Notebook: a minibinder for an AraC effector-binding domain-containing protein

The target is an AraC effector-binding domain-containing protein from Erysipelotrichales; the sequence may be one domain of it.

Target sequence: MREHSFAQGEEYVENTYAIDTATVAGQLIASIRFTGRYRDLDTHIPLLYKAVKGNASGKHFNLYHDEECKEAADIELCIPVKKEIHHPSLTCRYLEKLHALHTTHHGGYDTLWIAYKALFAYANDQGIRILTPSREDYVKGPGMLFRGNPDAYVTEIYLPFAREEHRR

Starting binder, the first template: MEPAQEFLREAVAEGRRGFRSEESQRALDALERAVDSGDLREIKAALAAAQREMGPGFSMMVAYLYLEGDPEEQEEVIEFLQQ

Predicted structure:
């Protein structure tokens, strides 16, 4: 018999983050891969959308290829596409199916690190090794002209993983 | 609030080692000033700006630093930031 799990409005950081496993279907993508800062996306995103135009089949998302590196990030800005695209500034490739730890972050980017903390804590508790690339889908975020209310942002985070089931 | 300021100062210091661009260092300067002020609204704005500048690498770095710390002190950090 489960006790009353929690009271609304109390301090419940863990209650904010439901951690599960997810499967993201493989998909054809167009991408721009660069080493730099997150802010550099302001330049790359408009270029990506201009280059793919009506071939886009979904919203852009980021892959982060770093293995916890704190140097300039290895970022792949991706967008699903309907058909293969040949463009000198883009890579077009099939992104394989992803099996990942997943959580949804509700809120601005000031607290995004808490979502990563919840994922990492869960992985540690379950004996799960986090792999790369990590993925962020910006379900609800700033618009092109207006940033909106950051408290209403929604970011899906996917961390590929392997279980540490086998020890010699 | 002292544990939260102490933790965030550590996050700034770690960020300075890992994020070397002029823009990243300026965002970390702003974050450090906000942390020193103790003003929650300024701290949250500076954290958001740091995330925007440095991306998920910054978030991951802060998360790892948190998990390496003293659990008792670390609960106070999140409590402070989520007021």
């Amino acid at each position: 018999m489960r006790e009353h799990s929690f009271a609304q409005g109390e301090e419940y950081v863990e209650n904010t983050y439901a951690i599960d496993t997810a499967t993201v279907a493989g998909q054809l993508i167009a991408s721009i891969r660069f080493t730099g800062r997150y802010r550099d996306l302001d330049t790359h995103i408009p270029l990506l959308y201009k280059a793919v135009k009506g071939n886009a089949s979904g919203k852009h998302f980021n892959l982060y290829h770093d293995e916890e590196c704190k140097e300039a990030a290895d970022i792949e800005l991706c967008i699903p596409v309907k058909k293969e695209i040949h463009h000198p500034s883009l890579t077009c490739r099939y992104l394989e199916k992803l099996h990942a730890l997943h959580t949804t972050h509700h809120g601005g980017y000031d607290t995004l690190w808490i979502a990563y903390k919840a994922l990492f804590a869960y992985a540690n508790d379950q004996g799960i090794r986090i792999l790369t690339p990590s993925r962020e889908d910006y379900v609800k975020g700033p618009g092109m002209l207006f940033r909106g209310n950051p408290d209403a942002y929604v970011t899906e985070i996917y961390l590929p993983f392997a279980r540490e089931e086998h020890r010699r | 609030m002292e544990p939260a300021q102490e933790f965030l100062r550590e996050a700034v210091a770690e960020g300075r080692r890992g994020f070397r661009s002029e823009e990243s260092q300026r965002a970390l300067d702003a974050l450090e000033r906000a942390v020193d002020s103790g003003d929650l609204r300024e701290i949250k704005a500076a954290l958001a700006a740091a995330q925007r500048e440095m991306g998920p690498g910054f978030s991951m770095m802060v998360a790892y630093l948190y998990l390496e710390g003293d659990p008792e002190e670390q609960e106070e950090v999140i409590e402070f930031l989520q007021q």

Structures and outcomes here are all computed: each verdict reports how a structure prediction model sees the interface, and nothing was measured at the bench.

1. The swap is Met60 to Lys, in the binder's fourth helix. The design is predicted to boost binding, and it becomes the template. Met60 lies against the target's Tyr116 and Phe120. Lys60 keeps both neighbors and adds a hydrogen bond to the target's Ser134, while a backbone hydrogen bond between binder Arg52 and target Arg39 disappears. A likely reason is that lysine's long chain can rest on the aromatic rings while its charged end reaches a polar partner.

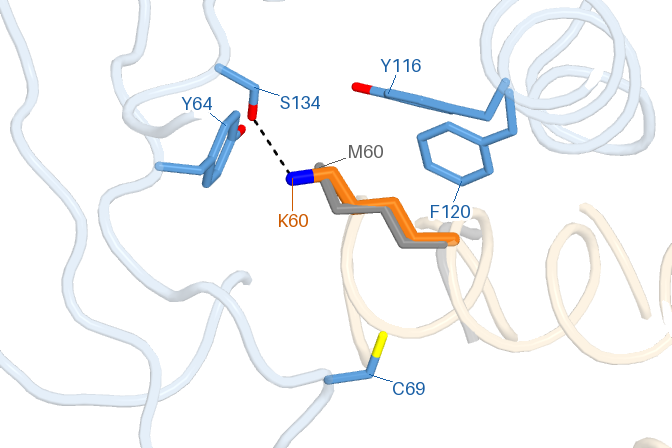
Close-up of Met60 to Lys, with the old side chain in gray, the new one in orange, and the target's Tyr64, Cys69, Tyr116, Phe120 and Ser134 in blue. Here and below, any dashes link polar atoms that lie close in one sampled model; the discussion ignores those that don't recur across predictions.

2. Next comes Leu67 to Glu, further along the fourth helix. Binding is predicted to stay about level, so the template stands. Leu67 touches the target's Lys117, Phe120 and Ala121; Glu67 keeps only Ala121. Elsewhere, binder Val77 picks up contact with target Trp113, which may offset some of the loss. The contacts alone do not settle why the two come out even.

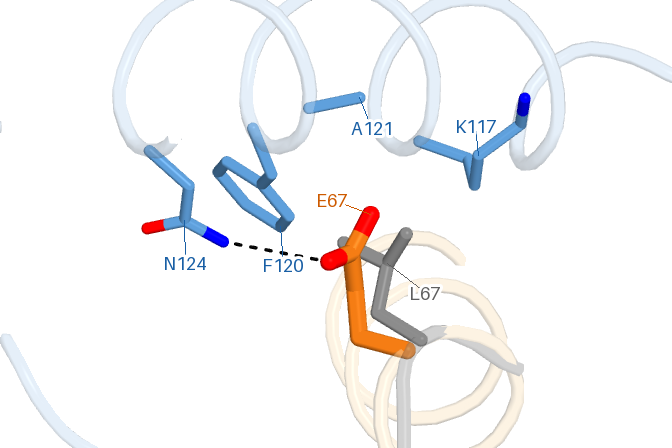
Close-up of Leu67 to Glu, with the target's Lys117, Phe120, Ala121 and Asn124.

3. This design makes two swaps, Glu23 to Ile in the second helix and Leu47 to Ile in the third. Together they are predicted to diminish binding, and the template is kept. Glu23 forms a salt bridge with the target's Arg37, whereas Ile23 hardly meets that residue. At position 47, both leucine and isoleucine rest against target Asp110. Contacts from binder Gln51 to target Tyr109 and from binder Tyr64 to target Cys69 also go. The lost charge pairing is a plausible cause, though the swaps were not tested apart.

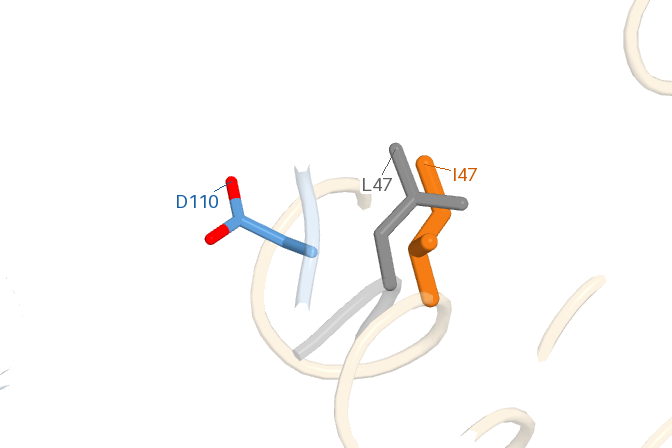
Close-up of Leu47 to Ile, with the target's Asp110.

4. Two neighbors in the fourth helix change: Val62 to Phe and Ala63 to Lys. The pair is predicted to diminish binding by a large margin, leaving the template as it was. Phe62 still sits against target Trp113, as Val62 did. Ala63 touches the target's Tyr116, Lys117 and Phe120, but Lys63 holds on to Phe120 alone. Binder Pro56 and Tyr64 lose contacts too, despite new ones from Phe19, Ser21 and Leu67. One possible problem is the placing of a positive side chain near the target's own Lys117; the share owed to Phe62 is unknown.

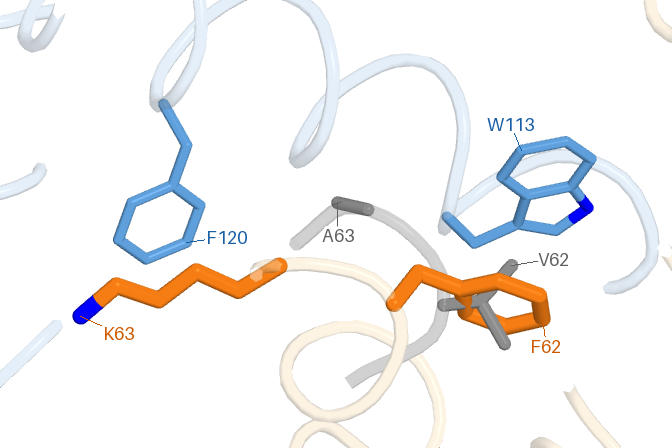
Close-up of Val62 to Phe and Ala63 to Lys, with the old binder laid onto the new pose and the target's Trp113 and Phe120 shown.

5. Met61 to Phe, again in the fourth helix, is the only swap here. The design is predicted to diminish binding, and the template does not change. Both side chains touch the target's Cys69, so the local contact survives. The losses are farther off: binder Phe7 and Ile78 let go of target Trp113, and binder Pro56 lets go of target Tyr116. Perhaps the bulkier, more rigid ring disturbs how the helices settle on the target.

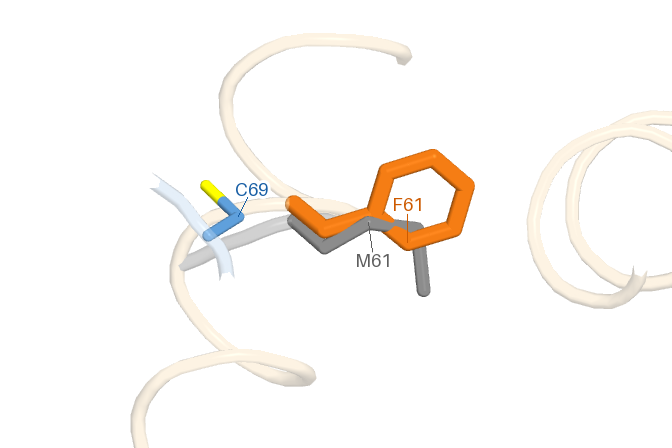
Close-up of Met61 to Phe, with the target's Cys69.

6. Here Gly18 becomes Trp near the end of the first helix, and Val62 becomes Gln in the fourth. Binding is predicted to fall sharply, so the template stays in place. Gly18 shares a backbone-to-backbone hydrogen bond with target Glu71; Trp18 loses it and leans on target Cys69 instead. Gln62 still touches target Trp113, but it offers a polar group where valine was nonpolar, which may suit that large aromatic surface less well. Which swap does more harm cannot be told from this design.

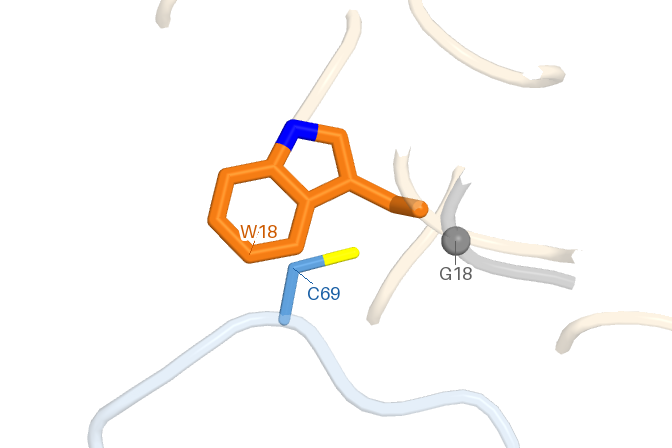
Close-up of Gly18 to Trp, with the target's Cys69.

7. Two more fourth-helix swaps arrive together, Lys60 to Asn and Tyr66 to Phe. The result is predicted to diminish binding greatly, and the template is retained. Asn60 gives up the contact with target Tyr116 and the hydrogen bond to target Ser134, keeping Phe120 and adding Cys69. Phe66 holds the same target residues as Tyr66, namely Trp113 and Lys117. Asparagine's shorter, uncharged side chain is a reasonable suspect, but the missing tyrosine hydroxyl could matter as well.

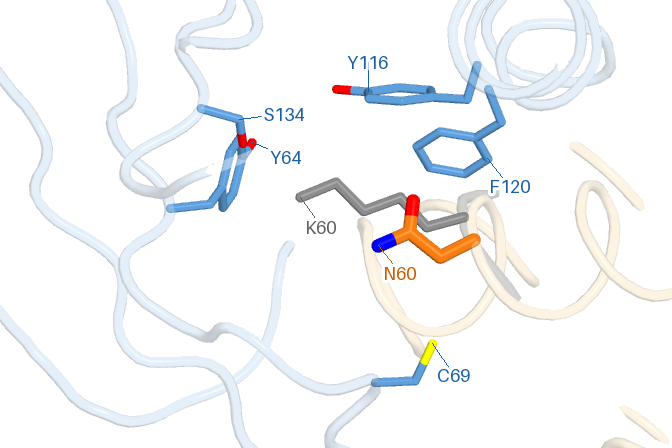
Close-up of Lys60 to Asn, with the target's Tyr64, Cys69, Tyr116, Phe120 and Ser134.

8. The swaps are Gly57 to Gln and Val62 to Leu, one turn or so apart in the fourth helix. This design is predicted to boost binding and becomes the new template. Gly57 has little to offer beyond a slight brush with target Cys69. Gln57 lies along the target's Glu68 and Cys69, and its side chain makes a hydrogen bond to the backbone of target Asp66. Leu62 stays on target Trp113 with a somewhat larger nonpolar surface than valine. Some hydrogen bonds to target Glu71, from binder Arg20 and Ser21, are lost. The new polar and nonpolar contacts may outweigh them, with the credit undivided between the two swaps.

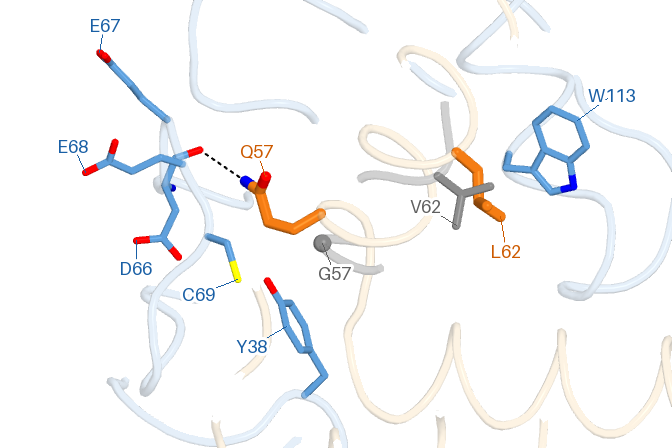
Close-up of Gly57 to Gln and Val62 to Leu, with the target's Tyr38, Asp66, Glu67, Glu68, Cys69 and Trp113.

9. In the third helix, Leu47 is changed to Tyr. Binding is predicted to drop by a large margin, and the template carries on. Leu47 rests against target Asp110. Tyr47 does too, and it adds both contact and a hydrogen bond with target Trp113. Meanwhile, binder Glu23 loses its packing against target Arg37, and binder Lys44 loses its packing against target Asp110. The larger ring may crowd this spot, but the contacts do not account for so big a fall.

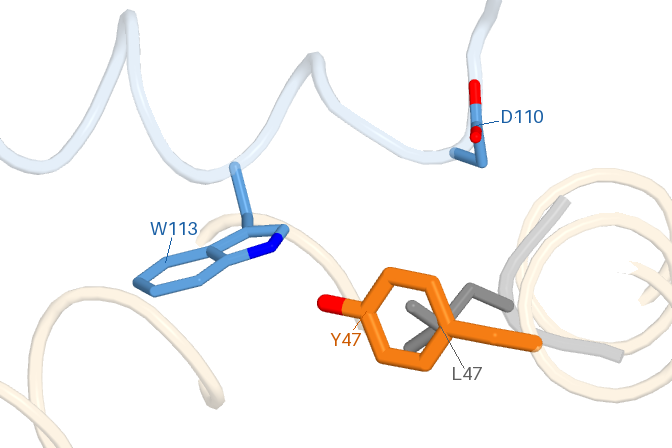
Close-up of Leu47 to Tyr, with the target's Asp110 and Trp113.

10. Ala48 to Trp follows, one position along the same helix. The prediction is for nearly unchanged binding, and the template remains. Ala48 makes a small contact with target Asp110. Trp48 trades it for a wide set of target neighbors: Gly108, Tyr109, Arg147, Pro150 and Tyr153. So much added contact without a predicted gain suggests that this edge of the interface has little to give, though the contacts do not say why.

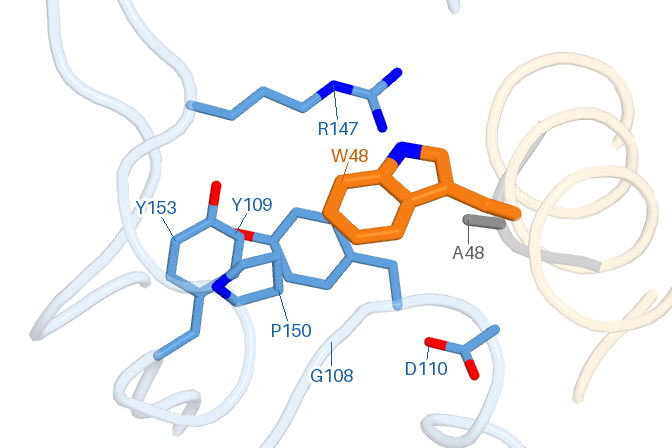
Close-up of Ala48 to Trp, with the target's Gly108, Tyr109, Asp110, Arg147, Pro150 and Tyr153.

11. Gln57 to Thr in the fourth helix is paired with Gln82 to Leu in the fifth. Predicted binding is much the same as before, so the template is not replaced. Thr57 keeps the target's Glu68 and Cys69 but loses the hydrogen bond to the Asp66 backbone. Leu82 keeps target Ile114 and adds Thr111. A polar loss at one end and a nonpolar gain at the other may cancel, which this design cannot confirm.

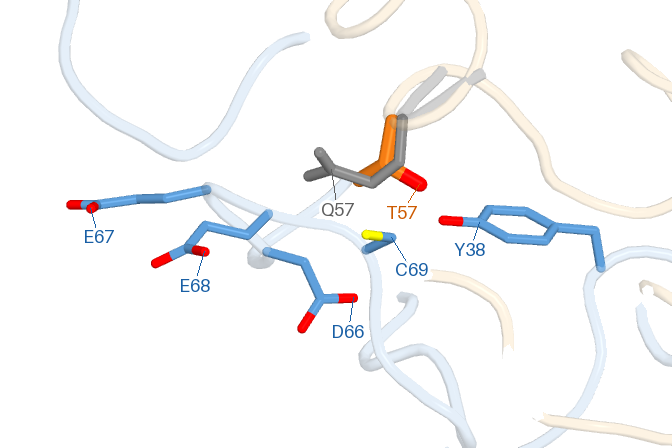
Close-up of Gln57 to Thr, with the target's Tyr38, Asp66, Glu67, Glu68 and Cys69.

12. Leu81 to Phe is a single swap in the fifth helix. It is predicted to make no real difference to binding, and the template holds. Leucine and phenylalanine both lie against target Trp113. Two contacts vanish elsewhere, the salt bridge between binder Lys44 and target Asp110 and the touch of binder Gln82 on target Ile114. An aromatic side chain seems an acceptable stand-in for an aliphatic one beside tryptophan here.

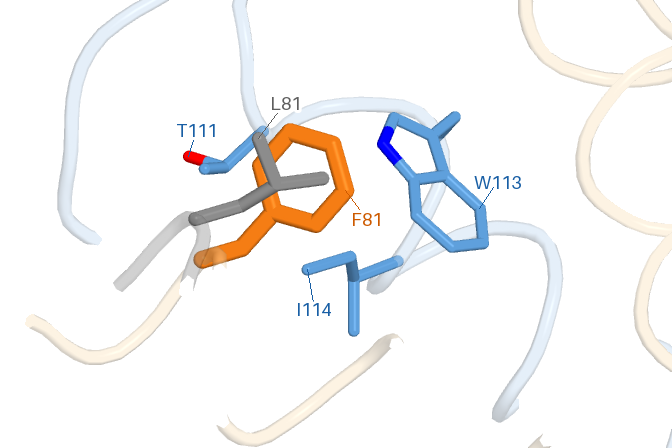
Close-up of Leu81 to Phe, with the target's Thr111, Trp113 and Ile114.

13. Tyr66 to Glu returns to the fourth helix. The design is predicted to diminish binding, and the template stays. Tyr66 lies against the target's Trp113 and Lys117. Glu66 still touches Trp113 and forms a salt bridge with Lys117, a sensible pairing of opposite charges. Even so, binder Glu53 loses its salt bridge with target Arg37, and binder Glu23 its packing there. The new charge pair may not repay the loss of tyrosine's broad aromatic face.

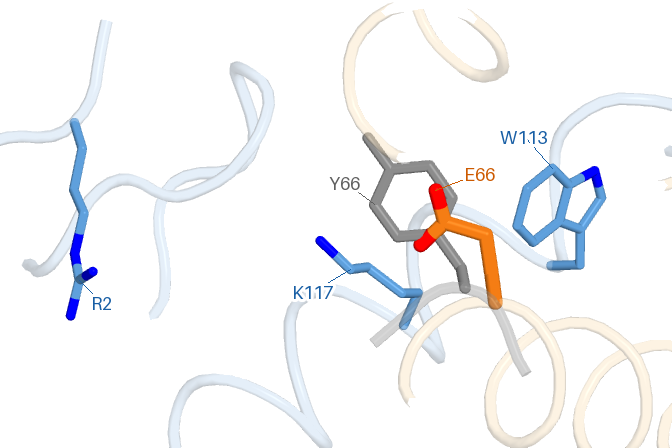
Close-up of Tyr66 to Glu, with the target's Arg2, Trp113 and Lys117.

14. The two swaps are Phe7 to Val in the first helix and Ile78 to Gly in the fifth. Together they are predicted to diminish binding severely, and the template is unchanged. Phe7 touches target Trp113 and Ile78 touches target Ile114; neither replacement keeps a steady contact with the target. Binder Arg20 and Ser21 regain backbone hydrogen bonds to target Glu71, evidently without making up the deficit. Loss of nonpolar bulk at both places is the likeliest reason, with no way to rank the two.

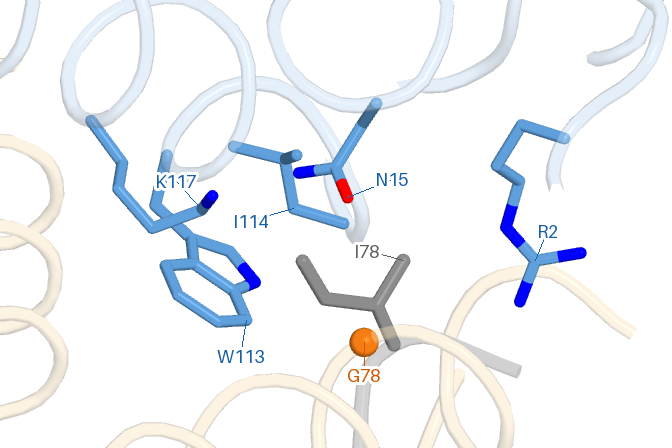
Close-up of Ile78 to Gly, with the target's Arg2, Asn15, Trp113, Ile114 and Lys117.

15. Leu47 to Met in the third helix comes with Ile78 to Leu in the fifth. Binding is predicted to hold about steady, and the template is kept. Met47 stays near target Asp110 and also reaches Trp113. Leu78 likewise keeps target Ile114 and adds Trp113, while binder Leu81 gives up its own contact with that tryptophan. The nonpolar contacts seem to be shared out differently rather than clearly increased.

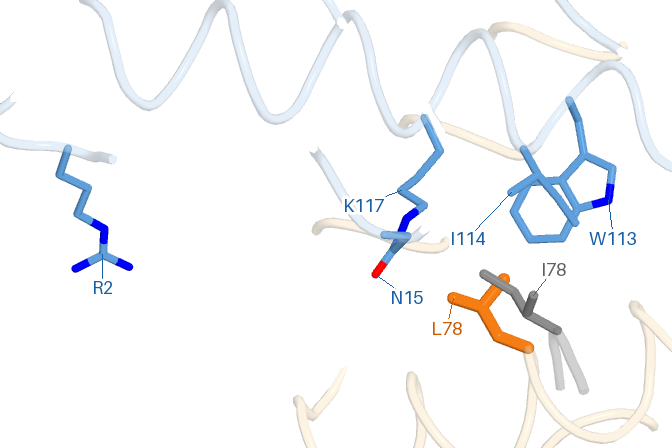
Close-up of Ile78 to Leu, with the target's Arg2, Asn15, Trp113, Ile114 and Lys117.

The best design overall is the template set in paragraph 8, which carries Met60 to Lys, Gly57 to Gln and Val62 to Leu. It is predicted to bind far better than the starting binder, and its modelled interface is confident. Lys60 still lies on the target's Tyr116 and Phe120 there, though its hydrogen bond to Ser134 no longer appears.

Final binder: MEPAQEFLREAVAEGRRGFRSEESQRALDALERAVDSGDLREIKAALAAAQREMGPQFSKMLAYLYLEGDPEEQEEVIEFLQQ

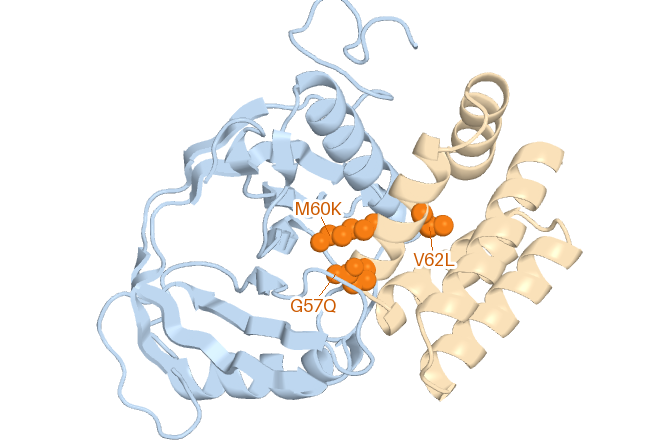
The whole final complex, with the target in pale blue, the binder in pale orange, and the side chains that differ from the start as orange spheres.

What this target wants from a binder

The predictions favor a fourth helix that carries most of the interface. Position 60 does best with a long, positively charged lysine beside the target's Tyr116 and Phe120. Position 62 appears to want a nonpolar side chain of leucine's size against Trp113, although every swap there came with another. Position 57 benefits from a side chain that reaches Glu68 and Cys69; glutamine and threonine both serve, so the hydrogen bond to Asp66 may not be essential. Position 66 favors tyrosine, since glutamate alone costs binding. Position 61 prefers methionine to phenylalanine.

Around that helix, positions 7 and 78 should probably keep nonpolar bulk near Trp113 and Ile114, and an acidic residue at 23 looks useful opposite Arg37. Position 47 takes leucine, seems to accept methionine, and does poorly with tyrosine. Positions 48, 67 and 81 are more forgiving.

The predictions advise against lysine at 63, close to the target's Lys117, and against tryptophan at 18, though each was tried only alongside a second swap. They also warn that an added contact, even a hydrogen bond or salt bridge, is no guarantee of a better binder.